Engineer: Which surface does this nanobody cover on its target, an Algoriphagus SmpA/OmlA family protein?

The target sequence: MKIRYIVLILVILGVGWFQYDQYQPNRNRENAEKVRLGMTSKEVLHFMGQPDKKSNLFASRVDADTTYQYRAPFASSDGIYISFDKQGRVIHIANE

The starting nanobody: EVQLVESGGGVVQPGGSLRLSCAASGSISSDNTMAWYRQAPGKQRELVALIDSKGVSFSADSVKGRFTISRVNAKDTVYLQMNSLRPEDTALYYCYMLQFINKLFLGYWGQGTLVTVSS

Modelled complex:
Amino acid sequence: MKIRYIVLILVILGVGWFQYDQYQPNRNRENAEKVRLGMTSKEVLHFMGQPDKKSNLFASRVDADTTYQYRAPFASSDGIYISFDKQGRVIHIANE
Amino acid sequence: EVQLVESGGGVVQPGGSLRLSCAASGSISSDNTMAWYRQAPGKQRELVALIDSKGVSFSADSVKGRFTISRVNAKDTVYLQMNSLRPEDTALYYCYMLQFINKLFLGYWGQGTLVTVSS
């Protein structure tokens, strides 16, 4: 088998893998446009699905309870962040 | 460091109106949410209204149609126009700011302004 066919196959597999890898981040961006201030965590999970990370805000001056982090598309922001208060309401959306 | 100063609280009769103000000063990022929370005696603090830096807002069902949140970004000031006030609106009203800087959420509370609705 000629070396050029091996290289072509590897390029096709690489492109296919990249498209597969970017499917969910692209969905996350689109779904984040549906998230609004004041939504409950149940509503956010309905639109976004399970987050890649859940974290509590560390600073003692913060009344936010939980932050959901979602993967963002390649060459965009480092992530999509949705923050909730202690009553479980969306108080901030960082979708850059 | 951000400081929040509330004003505009007072005593009003049922059906009356008040306008609360909250001025923010300090190191304020352009990506922030400002909010009003309230706490009545013996109750948990509850969300009243939110507004982001783009002017998109949300109000709790208990105050929808009566209270309007707004902001003036050039002054870093948020307002709560409270109309058709009821005795159940009696509470200590707190200003809150949540800002997102370098992937960190930083939150700040005001000291509160008292609103009393009584005949």

Analyst: Several strands and their neighbouring loops. CDR1 sits by target Ile91 and His92, CDR2 by target Leu37, and CDR3 reaches target Leu57 and Tyr81. Numbering is sequential along each chain. All structures and binding effects here are computed, not measured. Each round modifies the template, the best design so far, and only an improvement replaces it.

Engineer: Rate N32D/T33I as positive, negative or null for affinity.

Analyst: Strongly negative, by prediction. In CDR1, Asn32 grazes target His92, while Thr33 hydrogen-bonds to it and to the target's Ile91 backbone. Isoleucine lacks that hydroxyl, which may matter, but the variant has no reliable pose to inspect.

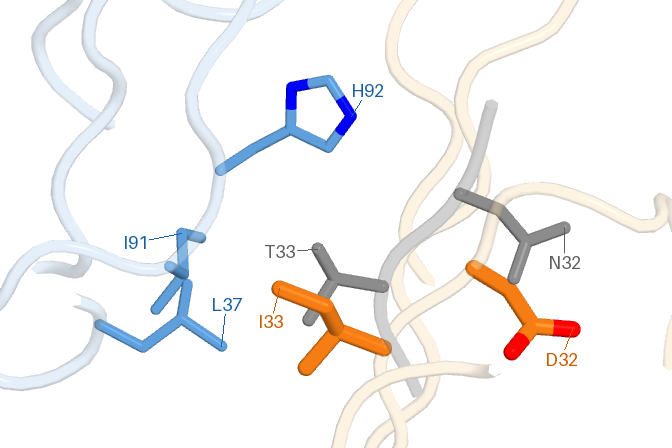
N32D/T33I near target Ile91 and His92, with old side chains gray, new ones orange and target residues blue. Dashes in these pictures mark polar contacts in a single prediction; a bond that most other predictions lack is treated as absent in the text.

Engineer: Does T33Y/F100W reduce affinity?

Analyst: Yes, predicted affinity falls sharply, and placement becomes uncertain. CDR3's Phe100 rests on target Tyr81 and Ala94. Both swaps add bulk at existing contacts, so crowding is plausible.

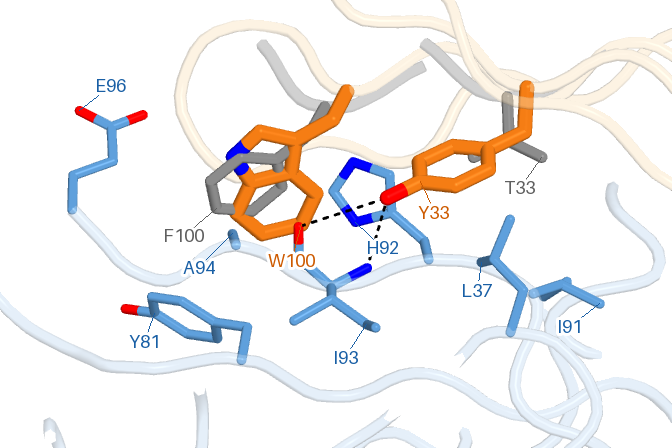
T33Y/F100W near target Tyr81, Ile91, His92 and Ala94.

Engineer: Can you tell me whether D31E/G107L improves affinity?

Analyst: No, computed affinity drops, with no dependable pose. Glutamate lengthens CDR1's Asp31, which hydrogen-bonds to target His92. Leucine fills out CDR3's flexible Gly107, beside target Arg61 and Val62. Either could disturb the fit.

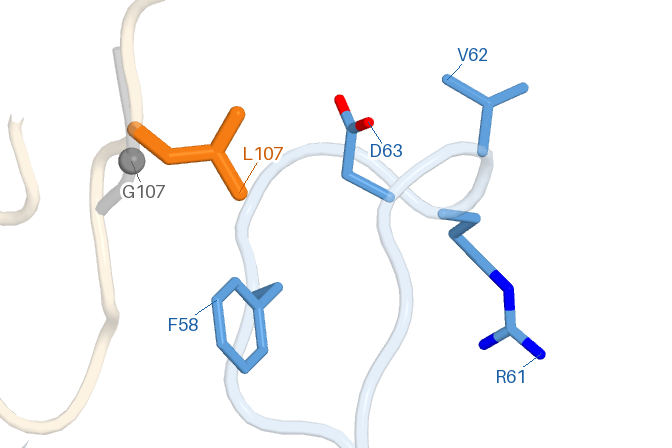
G107L near target Arg61 and Val62.

Engineer: How would you rate L50Y/Y108Q?

Analyst: Null, most likely, in the prediction. CDR2's Leu50 lies against target Leu37 and Ile91. Tyrosine keeps Ile91 and hydrogen-bonds to target Asp85, but framework Tyr37 shifts its own bond from there to target Asp63, so gains may offset losses. CDR3's position 108 only brushes target Arg61 either way.

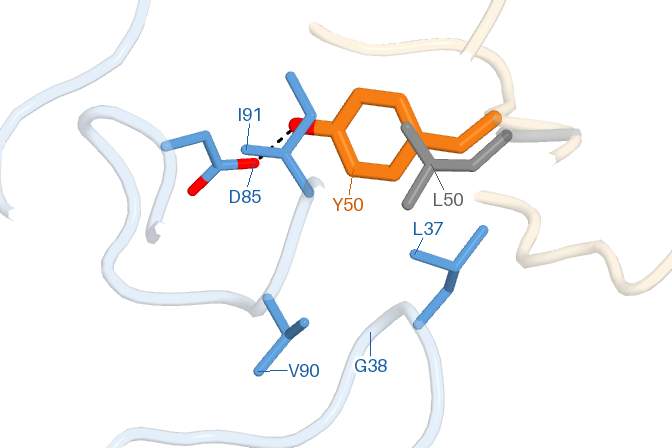
L50Y near target Leu37, Asp85 and Ile91.

Engineer: Does V56N weaken binding?

Analyst: No, predicted affinity rises, and this becomes the template. Both valine and asparagine at this CDR2 position merely skim target Leu37. A polar group may suit the interface's edge, and binder Lys103 gains contact with target Tyr81, but the local contacts don't explain the gain.

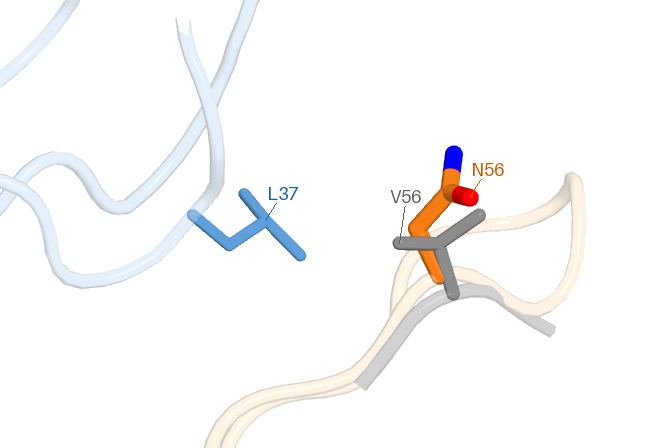
V56N beside target Leu37.

Engineer: Does T33N/F58Y improve affinity?

Analyst: No, modelled affinity is steady. Asn33 preserves the bond to the target's Ile91 backbone, though it now just touches target His92 without bonding. In CDR2, Tyr58 covers target Leu37 and Gly38 as phenylalanine does.

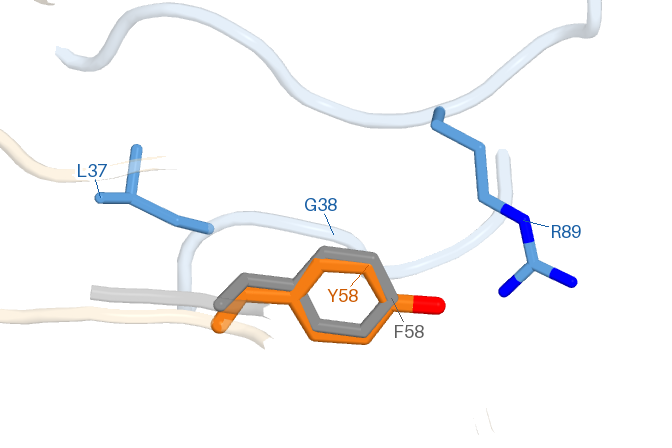
F58Y near target Leu37 and Gly38.

Engineer: Positive, negative or null for L104E?

Analyst: The prediction is null. CDR3's Leu104 leans on target Leu57, while glutamate makes no lasting contact. That hydrophobic touch appears dispensable.

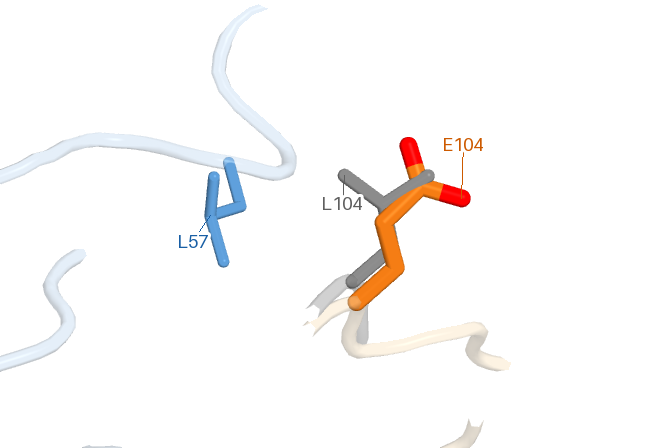
L104E beside target Leu57.

Engineer: Does F58Y/F105Y cost affinity?

Analyst: No, affinity is predicted to increase, and both swaps enter the template. Binder position 58 keeps its contacts. CDR3's Tyr105 retains backbone bonds to target Leu57 and Ala59, gives up target Thr67 and Tyr81, and adds hydrogen bonds to target Ser83 and His92, while binder Thr33 loses its His92 bond. Satisfying those polar neighbours with a hydroxyl plausibly helps, though neither swap is tested alone.

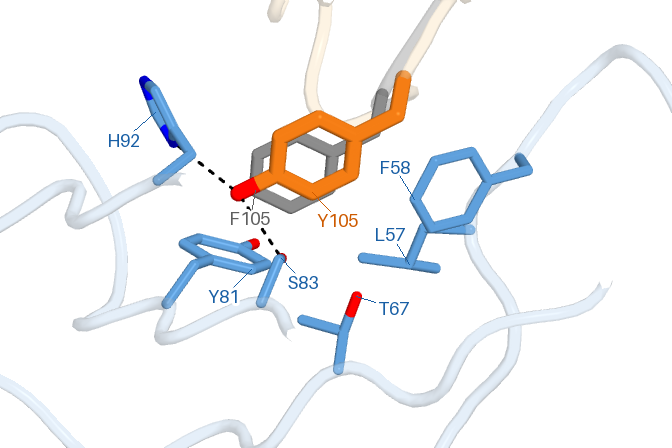
F105Y among target Leu57, Phe58, Ser83 and His92.

Engineer: Is L50I an improvement?

Analyst: No, expected affinity holds level. Isoleucine meets target Leu37 and Ile91 just as leucine does, so this hydrophobic patch seems to accept either shape.

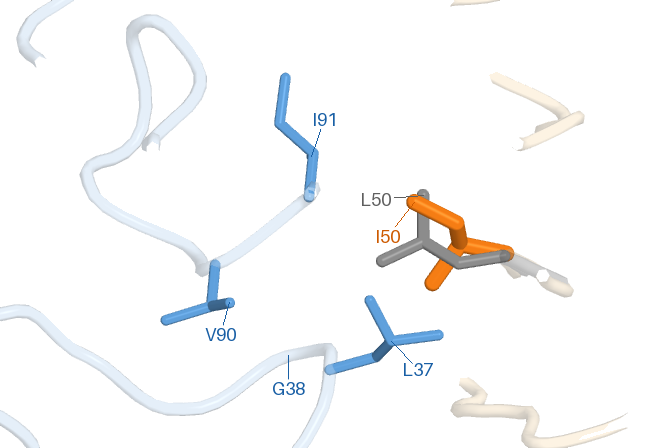
L50I near target Leu37 and Ile91.

Engineer: Your rating for L50W/Y58R?

Analyst: Heavily negative, as computed, with no trustworthy pose. Both positions border target Leu37. Tryptophan may be too large, or arginine's charge may suit that nonpolar surface poorly.

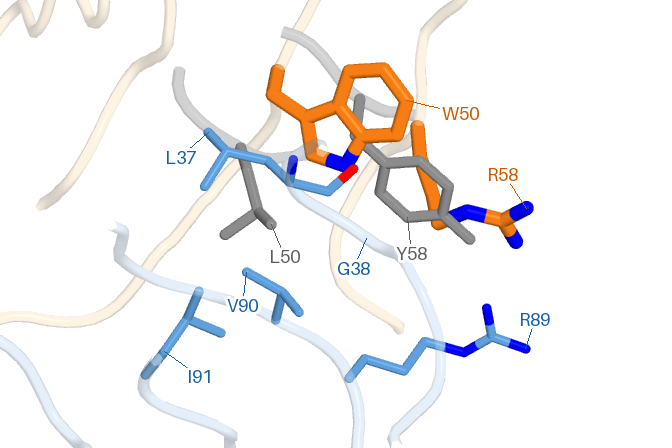
L50W/Y58R near target Leu37, Gly38 and Ile91.

Engineer: Does Y58P/Y105F lower affinity?

Analyst: Yes, steeply in the model, and the pose is unresolved. Proline removes the aromatic ring over target Leu37 and Gly38 and could distort the binder's backbone. Phenylalanine lacks the hydroxyl for target Ser83 and His92.

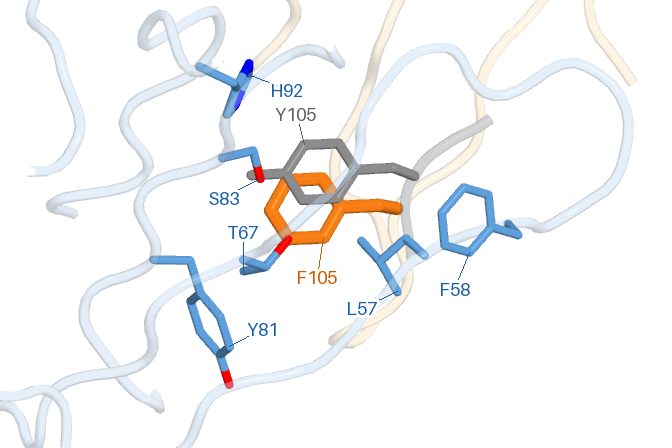
Y105F near target Leu57, Ser83 and His92.

Engineer: Would F100L/Y105F strengthen binding?

Analyst: No, predicted affinity drops a long way. Phe100 lies against target Tyr81, His92 and Ala94, whereas leucine loses Tyr81 and scarcely reaches the others. Phe105 regains target Thr67 and Tyr81 but forfeits both side-chain and backbone hydrogen bonds. Either loss could be responsible.

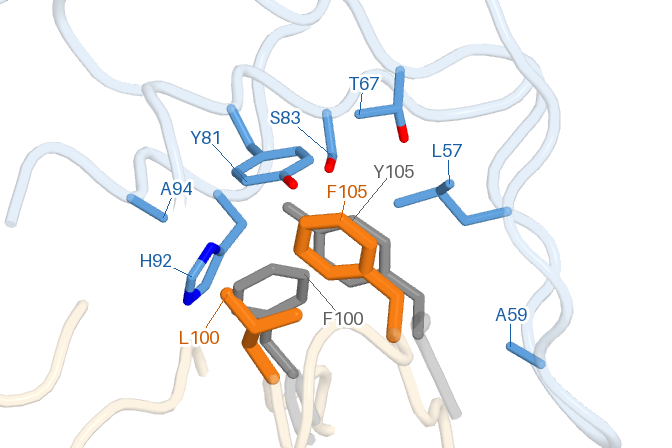
F100L/Y105F near target Tyr81, Ser83, His92 and Ala94.

Engineer: Rate Y58H/F100Y.

Analyst: Very negative, the model suggests. His58 still covers target Leu37 and Gly38, but Tyr100 loses target Tyr81, and binder Tyr105 loses its backbone bonds to target Leu57 and Ala59. The added hydroxyl may displace CDR3, though histidine could also contribute.

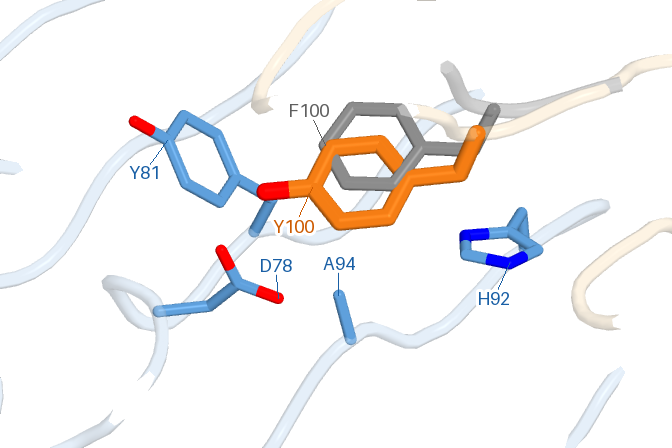
F100Y near target Tyr81, His92 and Ala94.

Engineer: Does L98E/F100L reduce affinity?

Analyst: Yes, the computed fall is large, and no convincing pose emerges. CDR3's Leu98 nestles against target Phe58 and Ile91, where burying a charge should be costly. Position 100 also loses its ring.

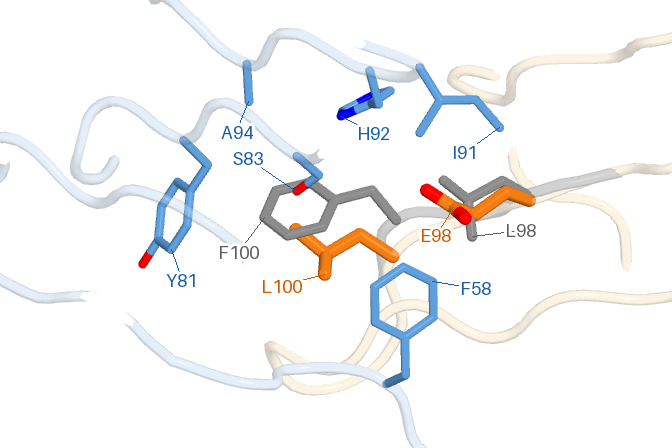
L98E/F100L laid onto the template's pose, near target Phe58, Tyr81 and Ile91.

Engineer: Does D31S/L98F raise affinity?

Analyst: No, it is predicted to drop sharply. Ser31 keeps the bond to target His92. Phe98 leaves target Phe58 for Ser83 and His92, still touching Ile91, and binder Lys103 loses its salt bridge to target Asp78. The larger ring may push CDR3 out of position.

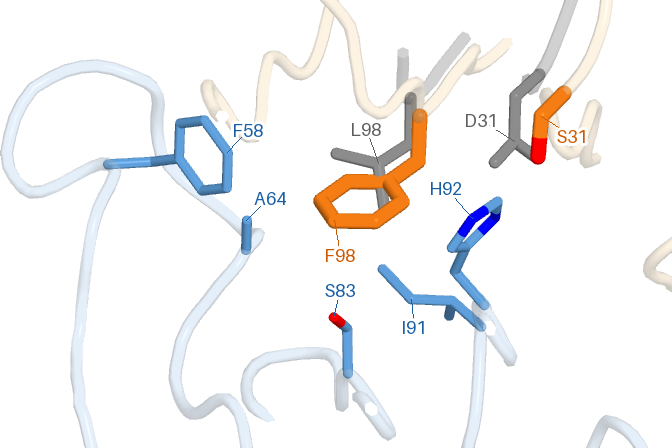
D31S/L98F near target Phe58, Ser83, Ile91 and His92.

Engineer: Where does Y58V/Y105R fall?

Analyst: Deeply negative, by prediction, without a credible pose. Valine offers less cover for target Leu37, and arginine puts a flexible, charged chain where a ring fits between target Leu57, Phe58 and His92. Both may hurt.

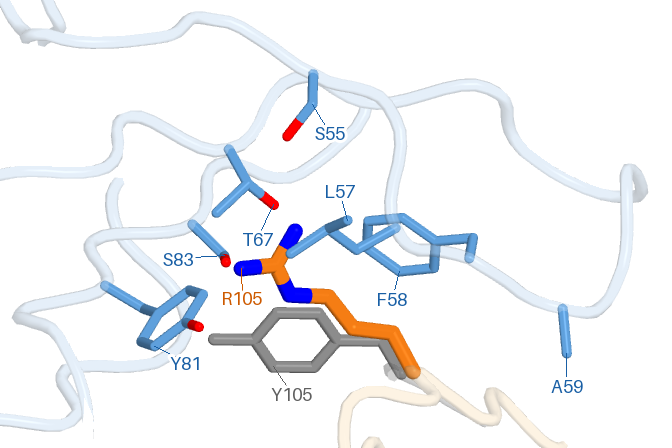
Y105R laid onto the template's pose, near target Leu57, Phe58 and Ser83.

Engineer: Does L98T/K103I weaken binding?

Analyst: Yes, markedly, as modelled. Thr98 loses target Phe58 and hardly reaches Ile91. At CDR3's position 103, isoleucine cannot form lysine's salt bridge to target Asp78 and only grazes target Tyr81. Hydrophobic contact and charge pairing disappear together, so their shares are unclear.

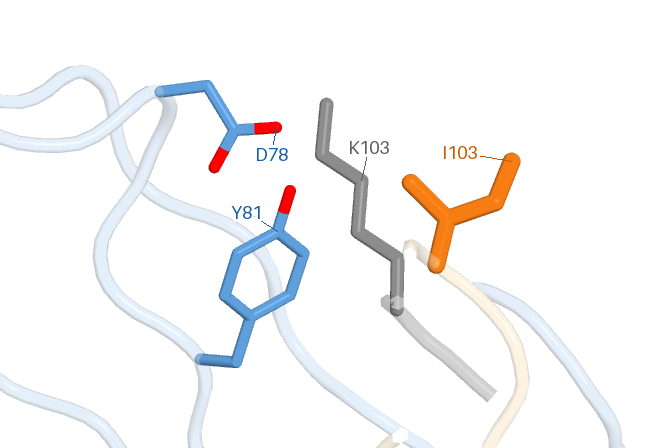
K103I near target Asp78 and Tyr81.

Engineer: Can you tell me whether T33N/L98V improves affinity?

Analyst: Yes, predicted affinity improves, giving a new template. Asn33 keeps the bond to the target's Ile91 backbone, and Val98 stays against target Phe58. Both give up nonpolar contact with Ile91, while framework Tyr37 settles against target Asp85. Smaller side chains can ease a fit, but the contacts don't establish the cause or which swap matters.

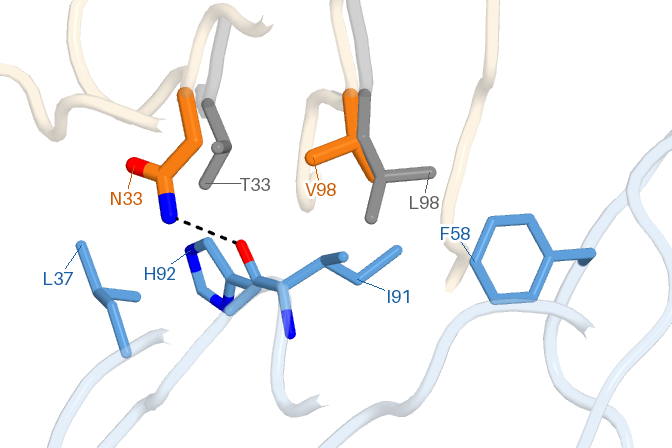
T33N/L98V near target Phe58, Ile91 and His92.

Engineer: Which design is best overall?

Analyst: The one carrying T33N/V56N/F58Y/L98V/F105Y. It is predicted to bind far better than the start, with moderate confidence in its interface.

Its sequence: EVQLVESGGGVVQPGGSLRLSCAASGSISSDNNMAWYRQAPGKQRELVALIDSKGNSYSADSVKGRFTISRVNAKDTVYLQMNSLRPEDTALYYCYMVQFINKLYLGYWGQGTLVTVSS

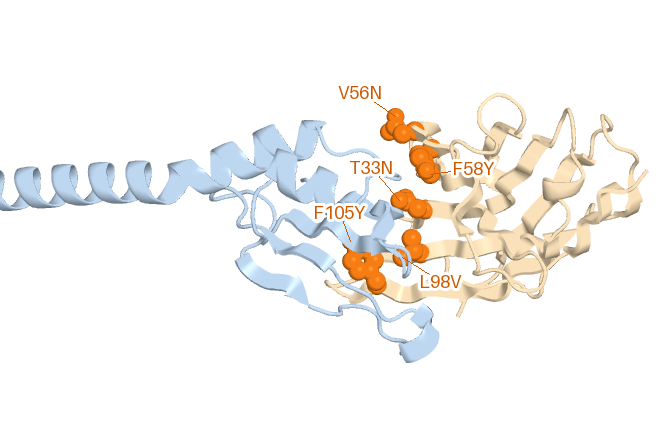
The final complex, target pale blue and binder pale orange, with changed side chains as orange spheres.

Engineer: What does this target want from a binder?

Analyst: The predictions favor a closely fitted CDR3: valine or leucine at 98 against target Phe58, phenylalanine at 100 on target Tyr81, lysine at 103 for target Asp78, and tyrosine at 105 bonding to target Ser83 and His92.

In CDR1, they favor small hydrogen-bonding side chains at 31 and 33, facing target His92 and the Ile91 backbone. In CDR2, they favor leucine or isoleucine at 50, though tyrosine is tolerated, asparagine at 56, and phenylalanine or tyrosine at 58 over target Leu37. Framework Tyr37 supplies a hydrogen bond to target Asp85.

They disfavor bulky hydrophobes at 33, polar or aromatic residues at 98, replacing Phe100 or Lys103, and charge at 58 or 105. Those warnings come from paired swaps, so each is an inference.